Mutating a minibinder against an archaeal four-helix bundle protein

The target, a four-helix bundle protein from a Candidatus Bathyarchaeota archaeon, or possibly one domain of it: MPRRPKTRKRKSGYMYFIADGISSRMNIEEIVKVVFSKGESYRRAAYIILEEVKRLAAMSGRTTPTYNITSDEMSEFIKRKFGRRRRSLAYKVLFEFLIPLGMMKYSPDEKRYFLSREFALALKRIGDSYLRWLETA

The 79-residue starting binder: EKFLNVNPKEMNEDEGMEIHWYMRYLLRKIKAGPPSEEAREKVEEMRDIVRQLLERPDFSEELKGQLRDLLKDLEEYLQ

The site combined an aromatic and nonpolar surface (target Tyr91, Phe95, Ile99, Pro100, Tyr106 and Tyr113) with polar and charged residues, including Ser71, Lys79, Arg87, Ser88 and Glu96. The binder's first helix lay across it, with additional contacts from the third. All structures and effects described here came from computation, and none was measured experimentally. Each trial was compared with the incumbent, the best design up to that point.

Trial 1. E18I/Y22L changed the binder's first helix, where Glu18 hydrogen-bonded to target Ser71, Tyr106 and Tyr113, and Tyr22 rested against target Phe95, Tyr106 and Pro108. The variant ranked lower. Leu22 kept the same neighbours, while Ile18 lay against the target's aromatic rings without the hydrogen bonds. Leaving those hydroxyl groups unpartnered may have been costly, though the mutations were not separated.

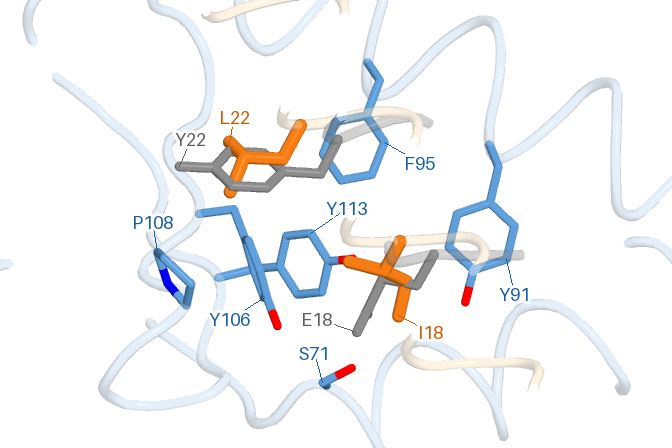
E18I/Y22L near target Ser71, Phe95, Tyr106 and Tyr113, with old side chains gray, new ones orange and target residues blue. Here and below, any dashes link polar atoms that lie close in one sampled model; the discussion ignores those that don't recur across predictions.

Trial 2. G33A/L63F altered a binder loop and the third helix, at positions with no lasting target contact. The ranking stayed about the same. Neither new side chain engaged the target, which probably explained why the added bulk mattered so little.

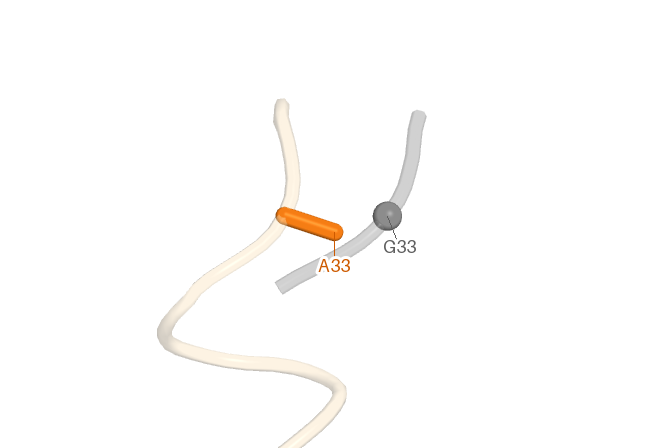
G33A, with no target residue near enough to be drawn.

Trial 3. V6T/M17I replaced the binder's Val6, in a loop clear of the target, and Met17, which leaned on target Tyr91. The predicted effect was positive, and this became the incumbent. Ile17 reached target Arg87 and Ser88 as well as Tyr91, while Thr6 grazed target Lys111. The binder's Trp21 also gained a hydrogen bond to target Ser88. Branched, less flexible isoleucine may have fitted more snugly, but neither mutation was tested alone.

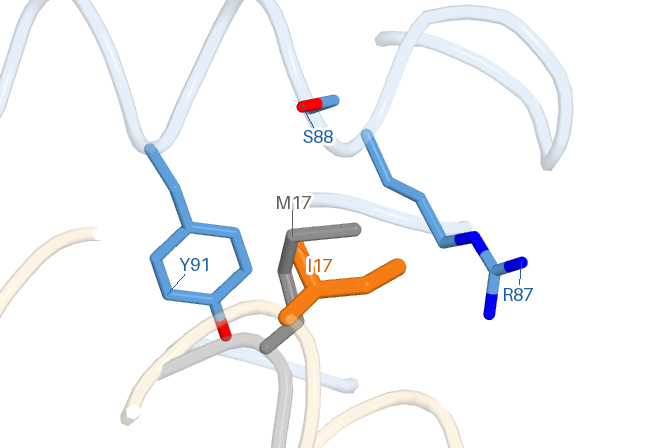
M17I beside target Arg87, Ser88 and Tyr91.

Trial 4. In W21F/R28L, the binder gave up Trp21, which hydrogen-bonded to target Ser88 and lay against Tyr91, Lys92, Phe95 and Glu96, and Arg28, which bonded to the target's Phe95 backbone and paired with Glu96. This design ranked lower. Phe21 retained much of the packing but had no ring NH to donate, and Leu28 lost touch with the target. Both old residues anchored the helix through polar groups, so either loss could have counted.

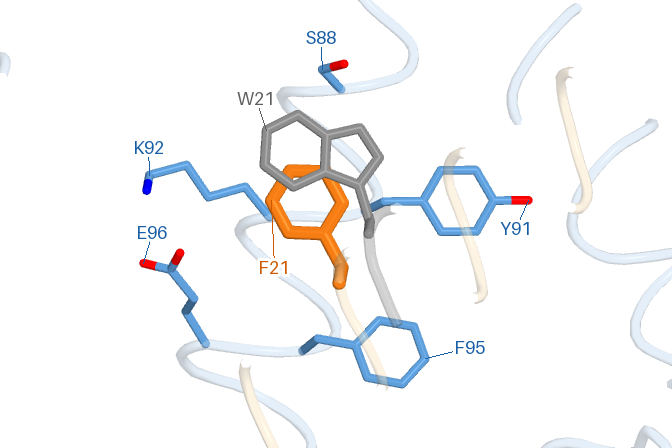
W21F among target Ser88, Tyr91, Lys92, Phe95 and Glu96.

Trial 5. T6E/E13R/Y22W involved the binder's Thr6 and Glu13, lightly touching target Lys111 and Arg87 respectively, and Tyr22, set against target Phe95, Tyr106 and Pro108. The predicted effect was strongly negative. Glu6 formed a salt bridge with Lys111 and Trp22 kept the old partners, but Arg13 sat close to target Arg84. Repulsion between the arginines was one plausible cause, and the larger ring at 22 was another.

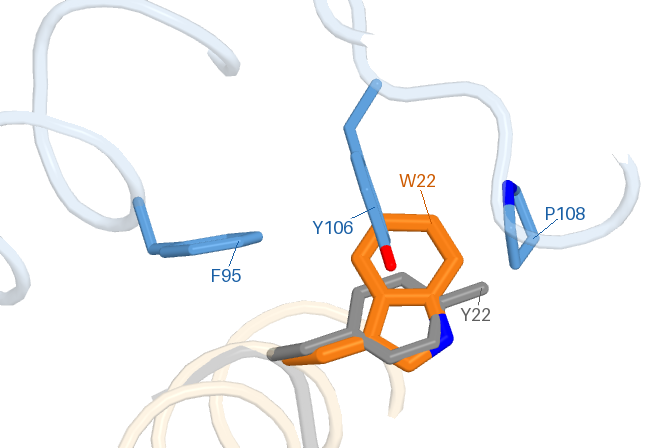
Y22W beside target Phe95, Tyr106 and Pro108.

Trial 6. I19A/E62Q trimmed the binder's Ile19, which made no regular target contact, and neutralized Glu62, which brushed target Ser88. The variant ranked level with the incumbent and was set aside. Ala19 stayed clear and Gln62 still only brushed Ser88, suggesting that neither position contributed much here.

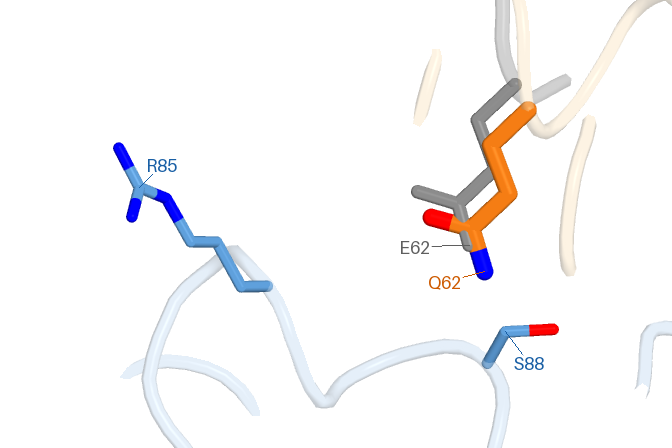
E62Q near target Arg85 and Ser88.

Trial 7. D14N/E15L removed neighbouring acids from the binder: Asp14 formed salt bridges with target Lys79 and Arg87, while Glu15 sat near the similarly charged target Asp72. The design ranked far lower. Asn14 hydrogen-bonded to target Ser75 and Arg87, and Leu15 made no contact. Any relief of repulsion was apparently outweighed, most likely because a neutral amide could not replace a carboxylate between basic residues.

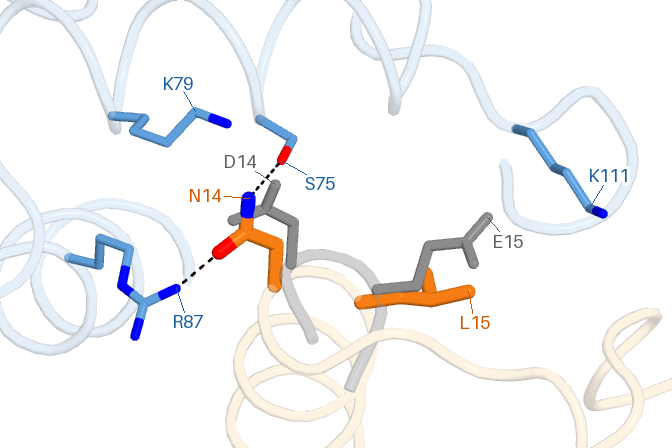
D14N/E15L with target Ser75, Lys79, Arg87 and Lys111.

Trial 8. N5E/Y22M changed the binder's Asn5, at the fringe of target Asp109 and Lys111, and again Tyr22, beside target Phe95, Tyr106 and Pro108. The predicted effect was negligible. Glu5 made a backbone hydrogen bond to Lys111, and Met22 kept Phe95 and Tyr106 but lost Pro108. Either position 22 tolerated a flexible nonpolar chain, or a gain and a loss cancelled.

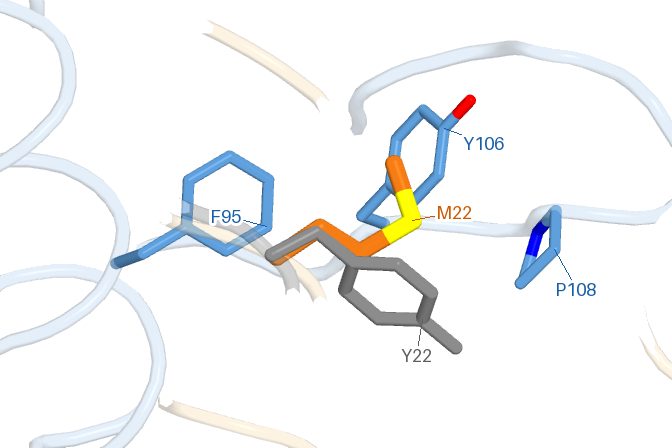
Y22M near target Phe95, Tyr106 and Pro108.

Trial 9. E1S/K42M/E62Q replaced the binder's Glu1 and second-helix Lys42, both away from the target, along with Glu62 at the edge of target Ser88. It ranked higher, and all three mutations were carried forward. None of the new residues held a target contact, so the contacts did not explain the gain.

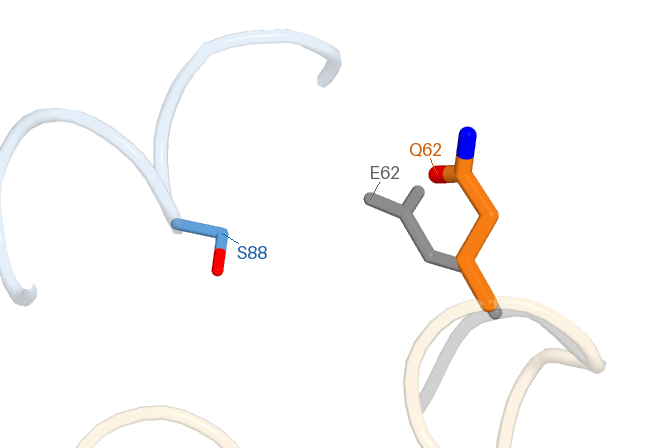
E62Q with target Ser88.

Trial 10. E18D/Y22F/Y25F shortened the binder's Glu18, which bonded to target Ser71 and Tyr113 and lay against Tyr91 and Phe95. It also removed the hydroxyls of binder Tyr22, by target Tyr106 and Pro108, and Tyr25, by target Phe95, Ile99 and Pro100. A strongly negative effect was predicted. Asp18 kept the hydrogen bonds but lost Tyr91 and Phe95; Phe22 kept its neighbours, and Phe25 lost Phe95. Poorer coverage of the target's rings may have been responsible, even with charge preserved.

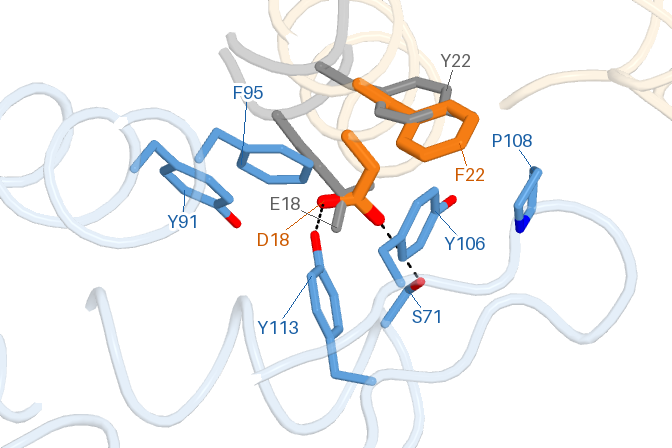
E18D/Y22F among target Ser71, Tyr91, Phe95, Tyr106, Pro108 and Tyr113.

Trial 11. N5H/Q66E exchanged the binder's Asn5, by then hydrogen-bonded to target Pro108 and Lys111, and third-helix Gln66, bonded to target Ser88. The result ranked higher and took over as incumbent. His5 settled against target Pro108 and Asp109 while keeping the backbone bond to Lys111, and Glu66 preserved the Ser88 bond. The ring may have covered the target loop better, or the acid may have suited the basic surroundings of Ser88.

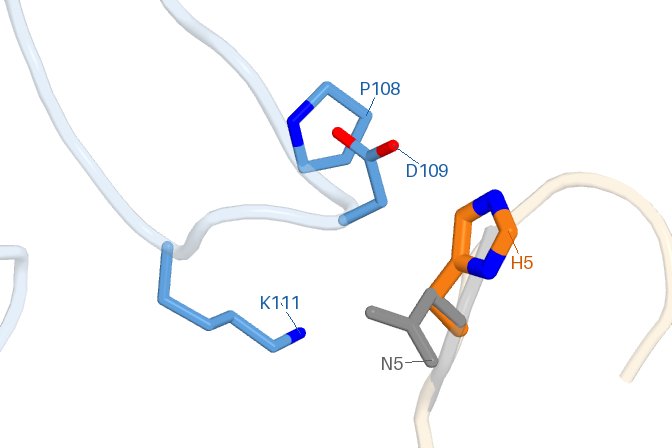
N5H beside target Pro108, Asp109 and Lys111.

Trial 12. E18L/Q62W put hydrophobic residues in place of binder Glu18, the partner of target Ser71 and Tyr113, and Gln62, which skimmed target Arg85 and Ser88. The variant fell far below the incumbent in rank. Leu18 met target Tyr91, Phe95 and Tyr106 but could not hydrogen-bond through its side chain, and Trp62 leaned on Ser88. The binder's Glu13 also lost a salt bridge to target Arg87. As in trial 1, nonpolar contact seemed a poor trade for polar bonds.

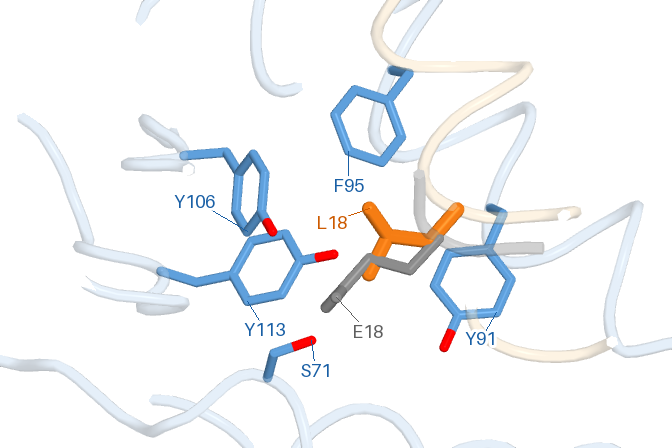
E18L among target Ser71, Tyr91, Phe95, Tyr106 and Tyr113.

Trial 13. D14E/W21Y/R40E altered the binder's Asp14, bridging target Lys79 and Arg87, Trp21, bonded to target Ser88, and Arg40, outside the interface. The predicted effect was large and negative. Glu14 paired only with Arg87, Tyr21 lost the Ser88 bonds and its contact with target Glu96, and Glu40 stayed clear. Binder Ile17 also slipped off Arg87 and Ser88. These chemically conservative swaps at 14 and 21 probably disturbed a precise geometry.

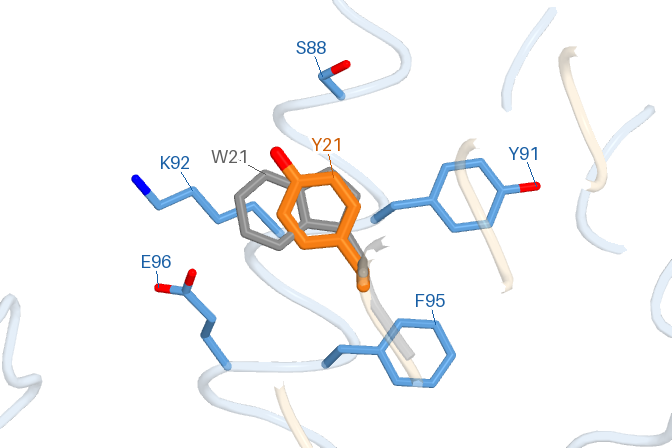
W21Y with target Ser88, Tyr91, Lys92, Phe95 and Glu96.

Trial 14. E18S/Q62L returned to binder Glu18, held by target Ser71 and Tyr113, and Gln62, at the margin of target Arg85 and Ser88. This pair ranked much lower. Ser18 kept target Tyr91 and the Tyr113 bond but lost Ser71 and Phe95. Leu62 made no contact, and binder Glu66 let go of Ser88. Serine was probably too short to span the pocket.

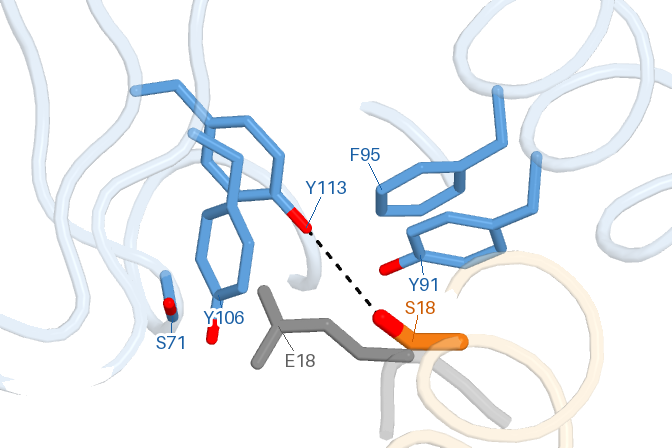
E18S near target Ser71, Tyr91, Phe95 and Tyr113.

Trial 15. I17D/R28K replaced binder Ile17, nestled against target Arg87, Ser88 and Tyr91, and Arg28, which bonded to the target's Phe95 backbone and touched Glu96. The design ranked far lower, and its placement on the target was too uncertain for contacts to be assigned. Burying a charge at 17 could have been costly, as could losing arginine's broad hydrogen-bonding group, but both ideas remained conjecture.

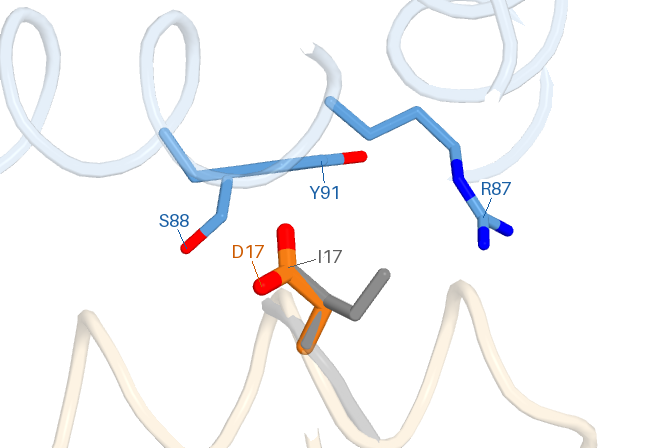
I17D laid onto the earlier design's pose, with target Arg87, Ser88 and Tyr91.

Trial 16. L4N/Y25R changed binder Leu4, in glancing contact with target Pro108 and Lys111, and Tyr25, which covered target Phe95, Ile99 and Pro100. The predicted effect was negative. Arg25 kept those neighbours, but Asn4 left the target and binder His5 lost its hold on the target loop. Displacement of the binder's loop, or a charge over a nonpolar patch, could have accounted for the drop.

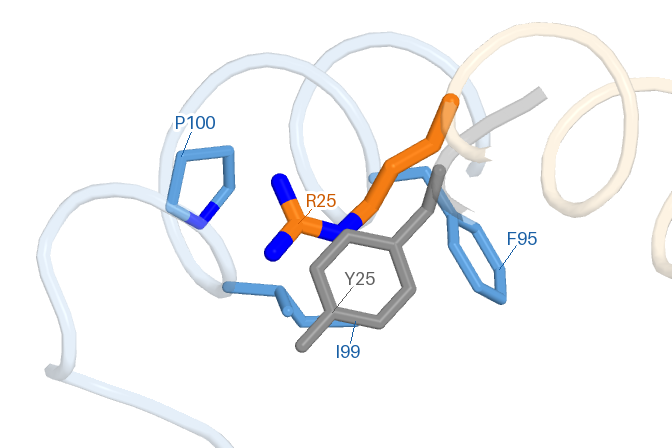
Y25R beside target Phe95, Ile99 and Pro100.

Trial 17. E18Q/Y25M/E66Q neutralized binder Glu18, bonded to target Ser71 and Tyr113, and Glu66, bonded to target Ser88, and replaced the Tyr25 ring over target Phe95, Ile99 and Pro100. Its rank was far lower. Gln18 kept its hydrogen bonds and added one to target Tyr91, yet both it and Met25 lost Phe95, and Gln66 only grazed Ser88. Binder His5 and Glu13 lost contacts too. Hydrogen bonding at 18 apparently could not make up for the lost charge and packing.

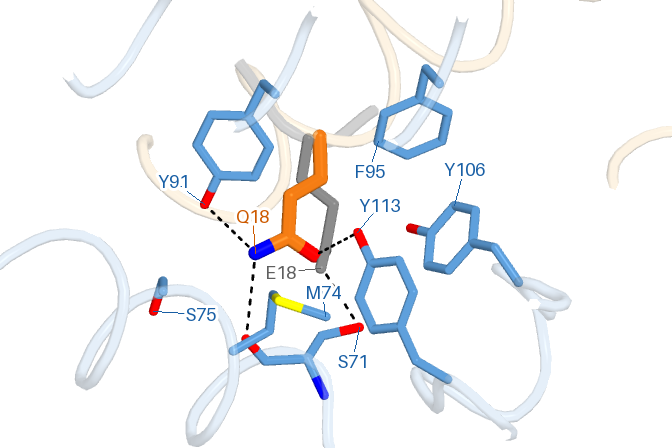
E18Q among target Ser71, Ser75, Tyr91, Phe95 and Tyr113.

Trial 18. E18W/R28V/E66N replaced binder Glu18, Arg28 and Glu66, which hydrogen-bonded respectively to target Ser71 and Tyr113, the Phe95 backbone, and Ser88. The variant ranked lower. Trp18 lay against target Tyr91, Phe95 and Tyr106 and bonded to Tyr113, but not Ser71. Val28 lost contact, Asn66 merely brushed Ser88, and binder His5 came away from the target loop. The large ring may have offset only part of these losses.

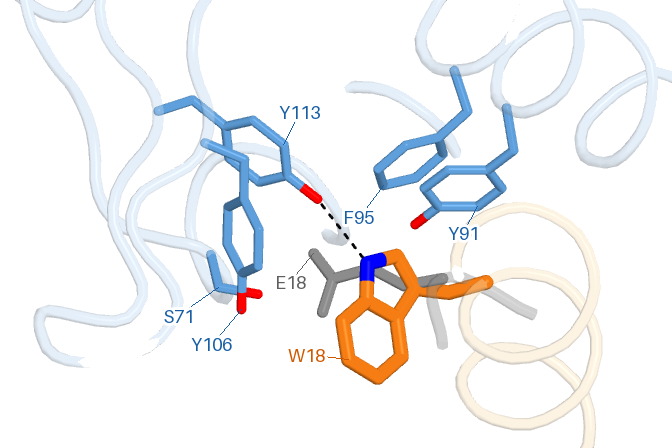
E18W with target Ser71, Tyr91, Phe95, Tyr106 and Tyr113.

The best design was the one from trial 11, carrying E1S/N5H/V6T/M17I/K42M/E62Q/Q66E. It ranked far higher than the start, and its interface was predicted with confidence.

The final sequence: SKFLHTNPKEMNEDEGIEIHWYMRYLLRKIKAGPPSEEAREMVEEMRDIVRQLLERPDFSEQLKGELRDLLKDLEEYLQ

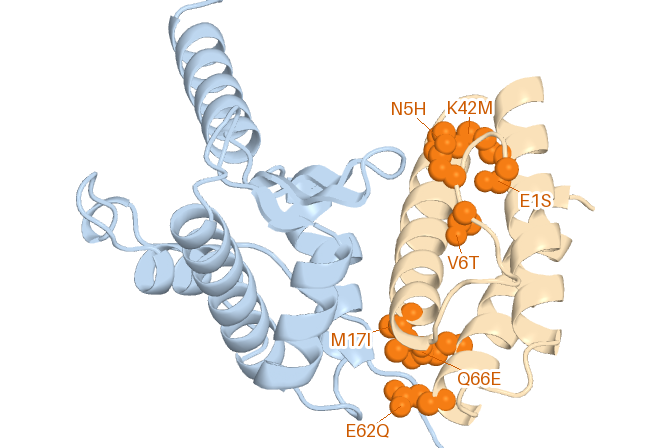
The final complex, with the target pale blue, the binder pale orange and side chains that differ from the start as orange spheres.

Since mutations always came in groups, the preferences at single positions were inferences. The predictions favored a first helix with acids facing the target's basic patch: binder Asp14 between target Lys79 and Arg87, supported by Glu13. At binder position 18 they favored glutamate, able to bond to target Ser71 and Tyr113 while lying against Tyr91 and Phe95. Every design that replaced it ranked lower.

Further along the binder, they favored nonpolar Ile17 against target Tyr91, Trp21 for both its broad ring and its bond to target Ser88, Tyr22 and Tyr25 over the nonpolar surface around target Phe95, and Arg28 reaching that residue's backbone. Position 22 appeared to tolerate methionine. At the edges, binder His5 against the target loop and Glu66 at target Ser88 were favored as a pair.

The changes to avoid, on these predictions, were a positive charge at binder position 13, a neutral or longer side chain at 14, charge at 17 or 25, a smaller ring at 21, and any replacement at 18 or 28 that sacrificed reach or polar bonding.